# Substitutions in a minibinder against a GNAT family N-acetyltransferase

The target is a GNAT family N-acetyltransferase.

Target sequence: MALRPLNSAERALLEHLLSAEFDGAAELRAQLDRTEVVGPWAPGSVSVDLRVDEPGRHTGPSRLAPVGAAVLDEDGEYIGELLLWTDDAGRTLSALEYAWVTDDMPTVLPPVEHIWLV

Starting binder sequence: LRNLDFDDYSDEELIDFALEVMTEGKERIGVLSQKAVGEVIQERLPGVTLSEGLEWFLEFKQRFPAVAREVLRQ

Predicted complex (target, then binder):
């Protein structure tokens, strides 16, 4: 049982993604204070499953939140993408994914200033 | 592939399987999502969990990073 609250990097990154203008963003942002990290997708991965503590929660279909987030390095080169997963047809946060394209798996989340919302 | 043990397969076999599942995952959602790839793996290998498919793919990317990059560029 390895549930933990969001750390500061995860919180800042999710707030940045959820500042985008899409239907349901405010509702997802309201979940952050009760969102827990279930665990990483692999040892050392910054991609994590999330659980929102809500009464009566049941899974509906999963989908990506409609926010595009390109990650650039300090030279402006594209090094990956952040993806925000939801359950319940977009109503419930369920995972934060960093889909990197660098040679090594990143072990820290990118800073918000390296994330371009599209 | 019939199982997720890297030691049972040649590099070519691993790469061919990974290209298939990455291509299908990218087609489903329009970007190369590791979770979508994990879901494709789970569908193709009965008895494999999503977590196992995800771990396999993340390990694959560490072993063959240029392969995953090539799919993204397309």

All structures and binding effects described here are computed predictions, not measurements.

## Design 1: I29Y/K35Y

In the starting binder, Ile29 of helix 1 rests against target Leu64 and Trp85, and Lys35 of helix 2 against target Trp41 and Trp85. Replacing both with tyrosine is predicted to be harmful. The binder can no longer be placed reliably on the target. The rings may fit poorly around Trp85, but neither substitution can be blamed alone.

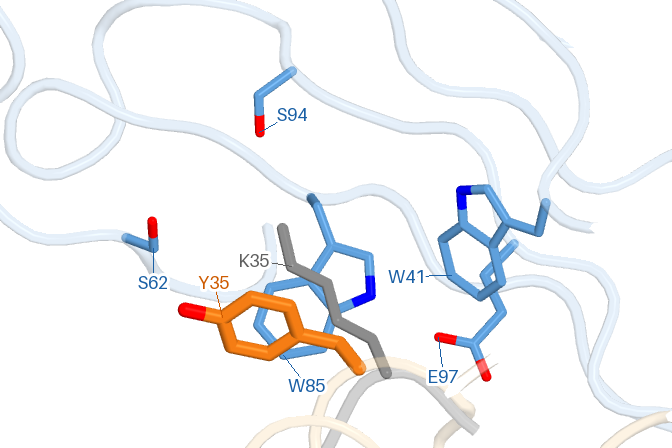
K35Y overlaid on the earlier pose, with the old side chain gray, the new one orange and target residues, including Trp41 and Trp85, blue. Only one of the repeated predictions is pictured each time, with dashes for its possible hydrogen bonds; the text goes by what most predictions agree on, which may be fewer bonds.

## Design 2: L58A

Binder Leu58, in helix 3, touches target Trp41 and Trp100. With alanine here, predicted affinity falls. No dependable binding arrangement emerges, plausibly because a methyl group cannot fill the space beside these aromatic rings.

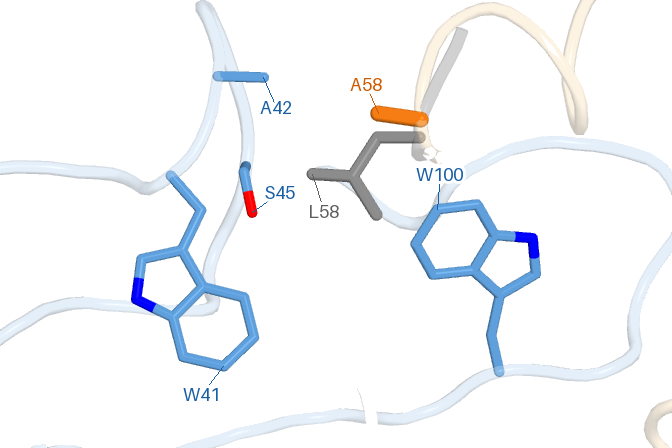
L58A overlaid on the earlier pose, near target Trp41 and Trp100.

## Design 3: L54A/E55W

Also in helix 3, binder Leu54 contacts target Trp41, and binder Glu55 contacts target Ala42. Changing them to alanine and tryptophan is predicted to be tolerated, with no clear gain. The binder sits differently, and neither new residue keeps a consistent target contact, so the result says little about their fit in the original orientation. The starting sequence remains the best design so far.

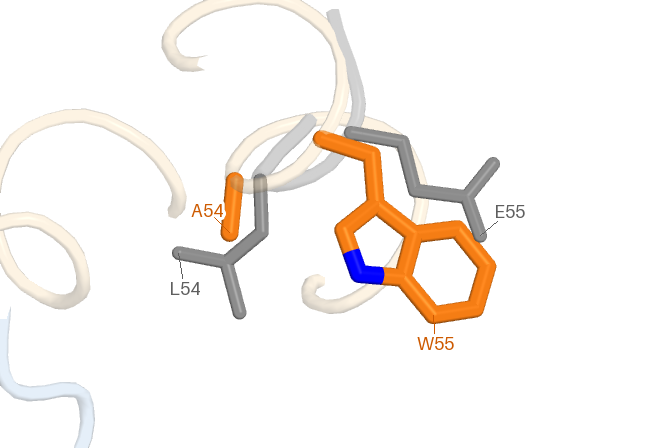
L54A/E55W with the old binder overlaid on the new pose and no target residue near enough to draw.

## Design 4: L72A

Binder Leu72, in helix 4, lies against target Val101. Shortening it to alanine is predicted to be helpful. Ala72 still reaches Val101, while binder Arg73 gains a hydrogen bond to the backbone of target Tyr78 and binder Val31 meets target Glu81. Binder Gln34 loses target Tyr98 and Ala99, and binder Leu58 loses target Trp41. The smaller side chain may let helix 4 settle more comfortably. L72A is carried forward.

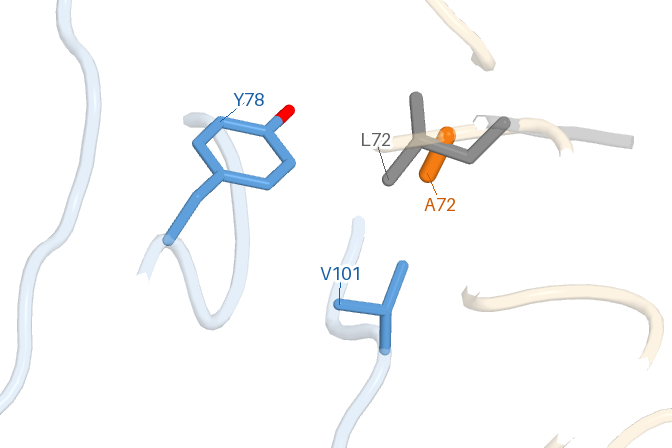
L72A beside target Tyr78 and Val101.

## Design 5: R73L

Leucine replaces binder Arg73, whose hydrogen bond goes to the backbone of target Tyr78. Predicted affinity rises. Leu73 lies against Tyr78, although contacts fade between binder Val31 and target Glu81 and between binder Ala72 and target Val101. A nonpolar contact with the tyrosine is probably worth more than a hydrogen bond that competes with water. The best design so far now carries L72A/R73L.

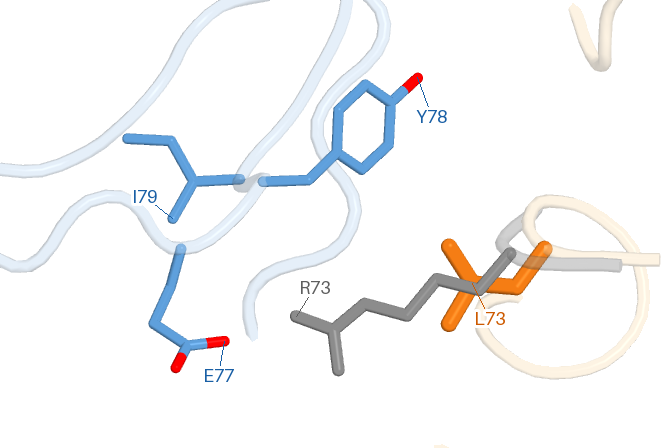
R73L beside target Glu77, Tyr78 and Ile79.

## Design 6: K35F

Binder Lys35, which touches target Trp41 and Trp85, becomes phenylalanine. Predicted binding is weaker. The ring keeps both tryptophan contacts and adds target Ser62, and binder Val31 regains target Glu81, so the contacts do not explain the loss. Lysine's flexibility, or its positive charge near target Glu97, may matter.

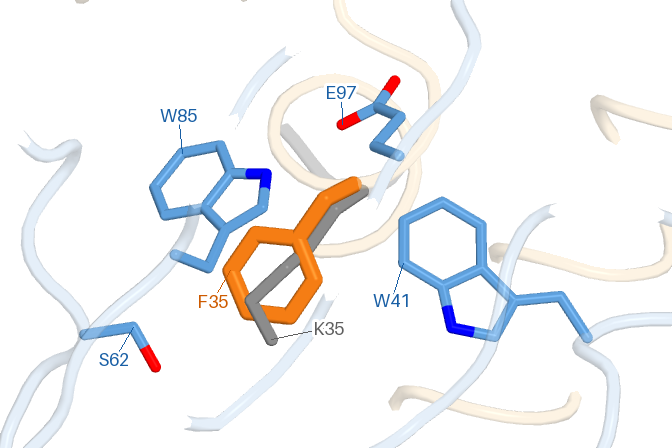
K35F among target Trp41, Ser62, Trp85 and Glu97.

## Design 7: L19R/K61R

Binder Leu19, in helix 1, has no regular target contact. Binder Lys61, in helix 3, leans on target Trp100 and hydrogen-bonds to its backbone. Arginine at both positions is predicted to be harmless, leaving binding about the same. Arg19 stays off the interface, and Arg61 reproduces lysine's interactions. Elsewhere, binder Arg69 releases target Val101, binder Ala72 and Leu73 take it up, Leu73 leaves target Tyr78, and binder Gln34 meets target Trp100. These exchanges may roughly cancel, and neither substitution is kept.

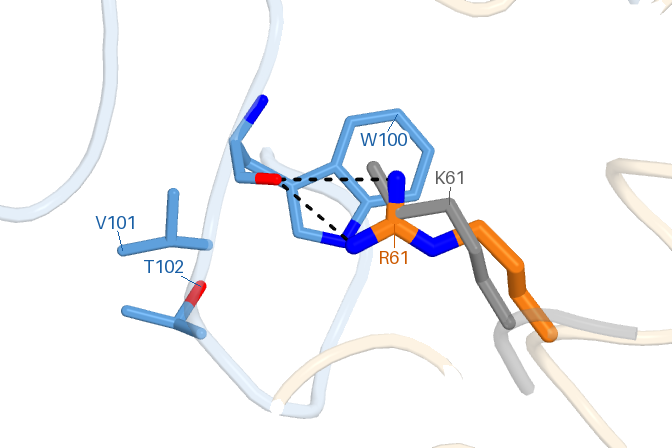
K61R beside target Trp100, Val101 and Thr102.

## Design 8: S33R

Binder Ser33, in the loop before helix 2, hydrogen-bonds to Glu97 on a target strand. Substituting arginine is predicted to be very damaging. Although arginine can in principle pair with glutamate, the modelled binder finds no well-defined position. The site probably has too little room for so long a side chain.

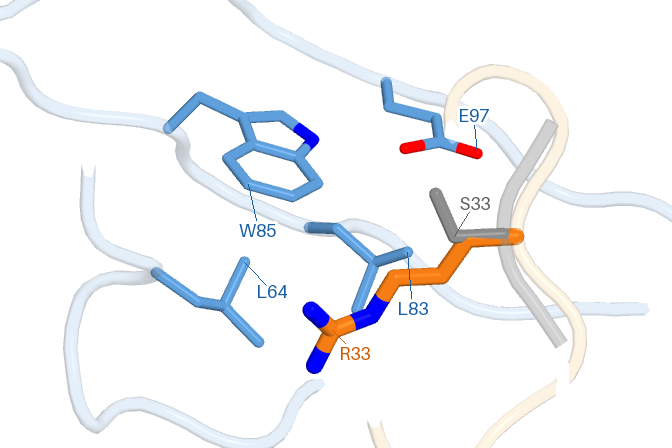
S33R among target Leu64, Leu83, Trp85 and Glu97.

## Design 9: Q34M

Binder Gln34, in helix 2, touches target Trp41 and uses its backbone to hydrogen-bond to target Glu97. With methionine, predicted affinity falls sharply. The binder adopts another orientation, in which Met34 contacts target Tyr78, Ala99 and Val101 and forms a backbone-to-backbone hydrogen bond with target Trp100. Removing the polar amide may favor this hydrophobic patch at the expense of a better overall fit.

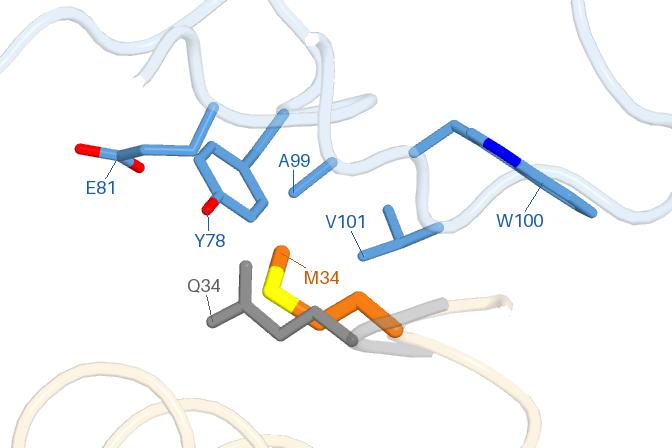
Q34M near target Tyr78, Ala99, Trp100 and Val101, with the old binder overlaid on the new pose.

## Design 10: I29W/A72V

Binder Ile29 contacts target Leu64 and Trp85, while binder Ala72 only grazes target Val101. Enlarging them to tryptophan and valine gives a large predicted loss. Trp29 keeps the same partners and Val72 meets Val101, while binder Gln34 trades target Trp41 for Trp100 and the Tyr98 backbone. Extra bulk may push the binder out of its preferred seating, though the two effects cannot be separated.

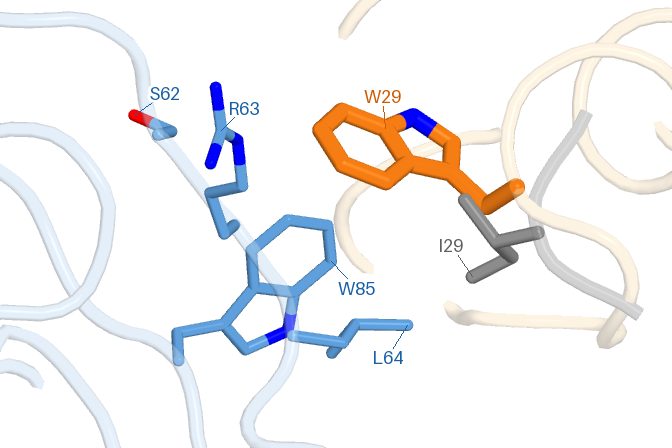
I29W beside target Ser62, Arg63, Leu64 and Trp85.

## Design 11: K61Q

Glutamine replaces binder Lys61, the partner of target Trp100 and its backbone. The substitution is predicted to be harmful. Gln61 preserves both interactions, and the only lost contact is between binder Gln34 and target Trp41. Since arginine is tolerated here in design 7, positive charge or side-chain length may contribute something that contacts alone do not show.

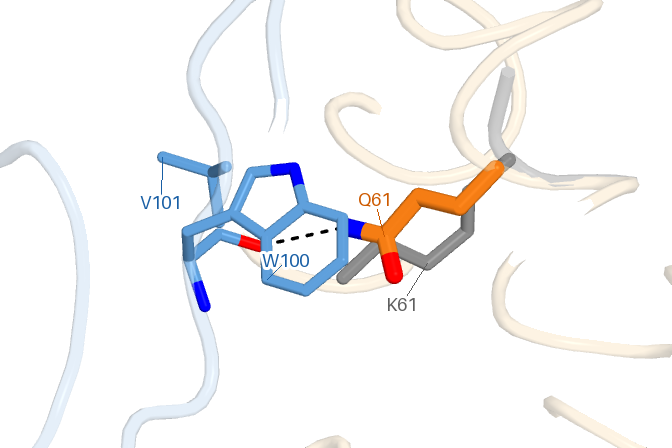
K61Q beside target Trp100 and Val101.

## Design 12: S33I

Binder Ser33, hydrogen-bonded to target Glu97, becomes isoleucine. Predicted binding is much weaker, and the binder's placement becomes uncertain. Isoleucine's side chain cannot donate a hydrogen bond, and its branched hydrocarbon probably crowds the glutamate's charged group.

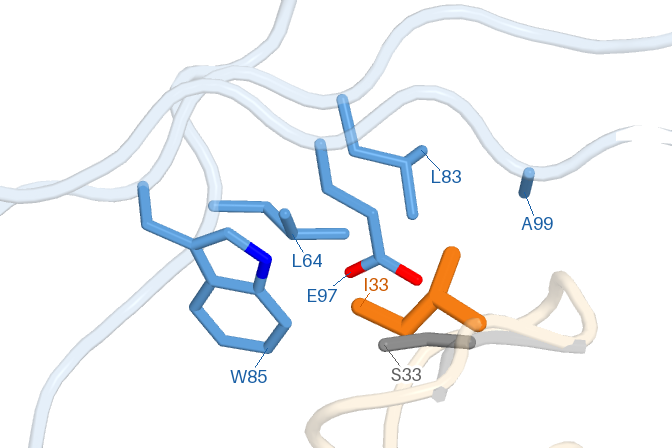
S33I overlaid on the earlier pose, near target Leu83, Trp85 and Glu97.

## Design 13: A36Y

Binder Ala36, in helix 2, makes no lasting contact with the target. A tyrosine here brings a predicted loss. Tyr36 reaches target Trp85, but binder Ile29 loses both that residue and target Leu64. Binder Gln34 also shifts from target Trp41 toward Tyr98 and Trp100. The new ring appears to displace an existing hydrophobic contact instead of adding to it.

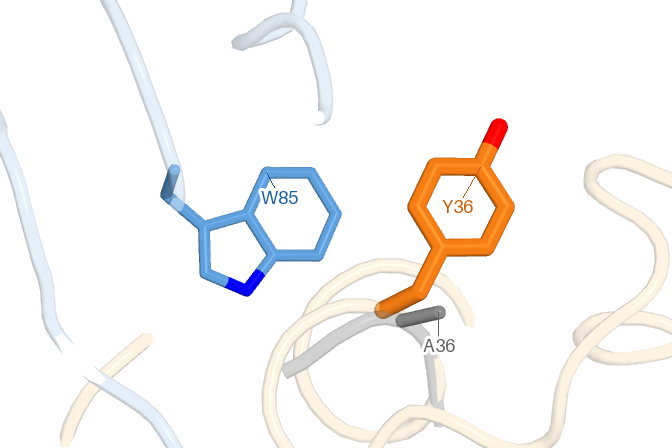
A36Y beside target Trp85.

## Design 14: S33H

Histidine takes the place of binder Ser33, the hydrogen-bond partner of target Glu97. Predicted affinity falls steeply, and no reliable complex is modelled. Histidine can donate hydrogen bonds, so polarity alone seems insufficient. Arginine, isoleucine and histidine differ in chemistry but are all larger than serine, which suggests that space is limiting.

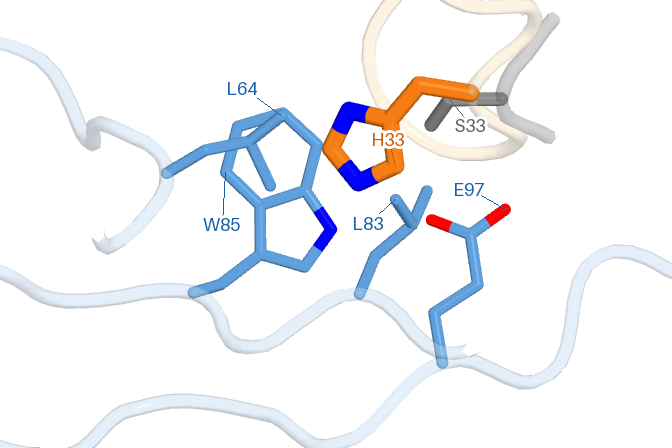
S33H overlaid on the earlier pose, near target Leu64, Leu83, Trp85 and Glu97.

## Design 15: I29V/V31R

Binder Ile29, against target Leu64 and Trp85, becomes valine, and binder Val31, a loop residue against target Leu83, becomes arginine. The pair is predicted to be highly advantageous. Val29 retains only Leu64. Arg31 keeps the Leu83 contact and also lies along target Glu81, forming a salt bridge with it.

Arginine suits such a site because its hydrocarbon stem can cover a leucine while its charged tip pairs with a glutamate. That is a plausible source of the gain, but neither substitution is tested alone. Both join L72A/R73L in the best design so far.

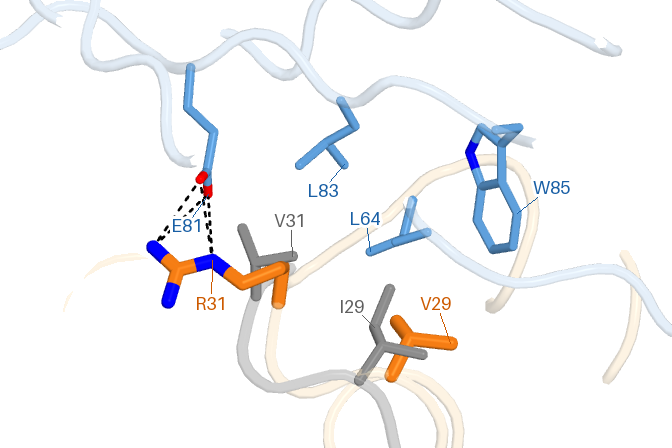
I29V/V31R among target Leu64, Glu81, Leu83 and Trp85.

## Design 16: L32Q

Binder Leu32, in the same loop, only brushes target Leu83, Glu97 and Ala99. Changing it to glutamine is predicted to be very harmful. Gln32 remains in faint contact with these residues and with target Glu81, while binder Gln34 loses target Trp41 and binder Leu58 loses target Met105. The local contacts hardly explain so large an effect. Leucine may help hold the loop in its binding shape.

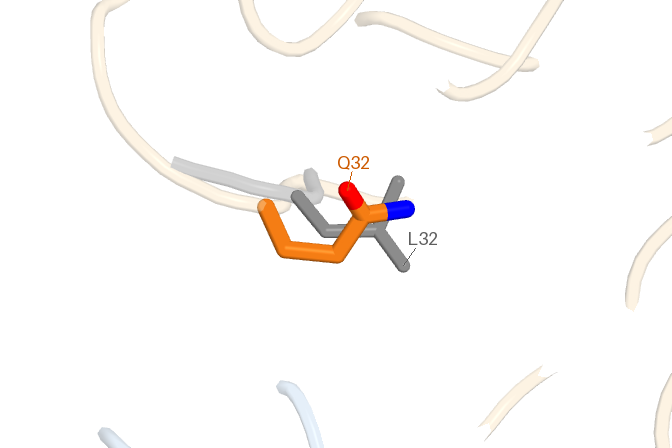
L32Q, with no target residue near enough to draw.

## Design 17: K35Y

Binder Lys35, alongside target Trp41 and Trp85, becomes tyrosine, this time as a single substitution. Predicted binding is weaker. Tyr35 touches both tryptophans, but binder Val29 loses target Leu64, binder Leu58 loses target Met105, and binder Gln34 moves from target Trp41 to Tyr98, Ala99 and Trp100. As with phenylalanine, a rigid, neutral ring seems a poor replacement for lysine.

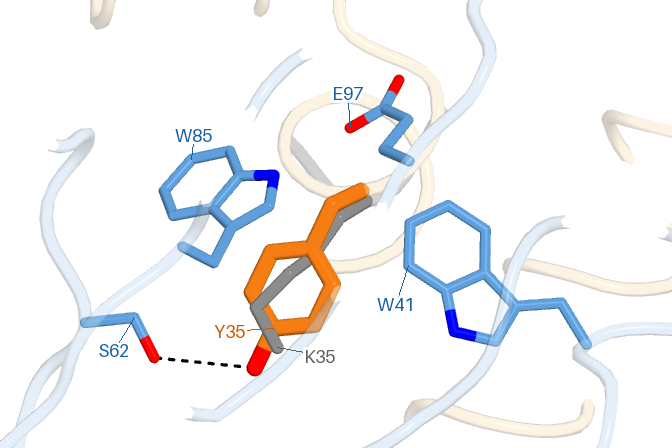
K35Y among target Trp41, Ser62, Trp85 and Glu97.

## The final design: I29V/V31R/L72A/R73L

Design 15 ranks best overall, with a confidently modelled interface and much stronger predicted binding than the starting sequence.

Final binder sequence: LRNLDFDDYSDEELIDFALEVMTEGKERVGRLSQKAVGEVIQERLPGVTLSEGLEWFLEFKQRFPAVAREVALQ

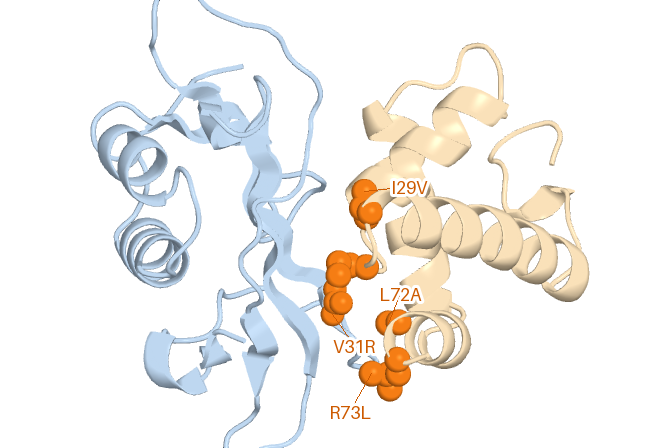
The final complex, with the target pale blue, the binder pale orange and the I29V/V31R/L72A/R73L side chains as orange spheres.

## What this target wants from a binder

The predictions favor a closely fitted loop and start of helix 2 against the target's strands. Binder position 33 does best with a small serine bonded to target Glu97, flanked by hydrophobic Leu32 and polar Gln34. Binder Arg31, spanning target Leu83 and Glu81, is favored together with a compact Val29 against target Leu64. Binder Lys35 is preferred to aromatic residues beside target Trp41 and Trp85.

In helix 3, the predictions favor leucine at binder position 58, finally against target Met105, and a long, positive side chain at 61 against target Trp100. In helix 4, they favor a small Ala72 and a nonpolar Leu73 next to target Tyr78. Binder Arg69 bonds to the backbone of target Val101 and forms a salt bridge with target Asp103, though no substitution tests it.

The predictions disfavor larger residues at binder position 33, glutamine at 32 or 61, methionine at 34, alanine at 58, and aromatic rings at 35 or 36. Rings at 29 also appear unfavorable, although they are tried only alongside other substitutions.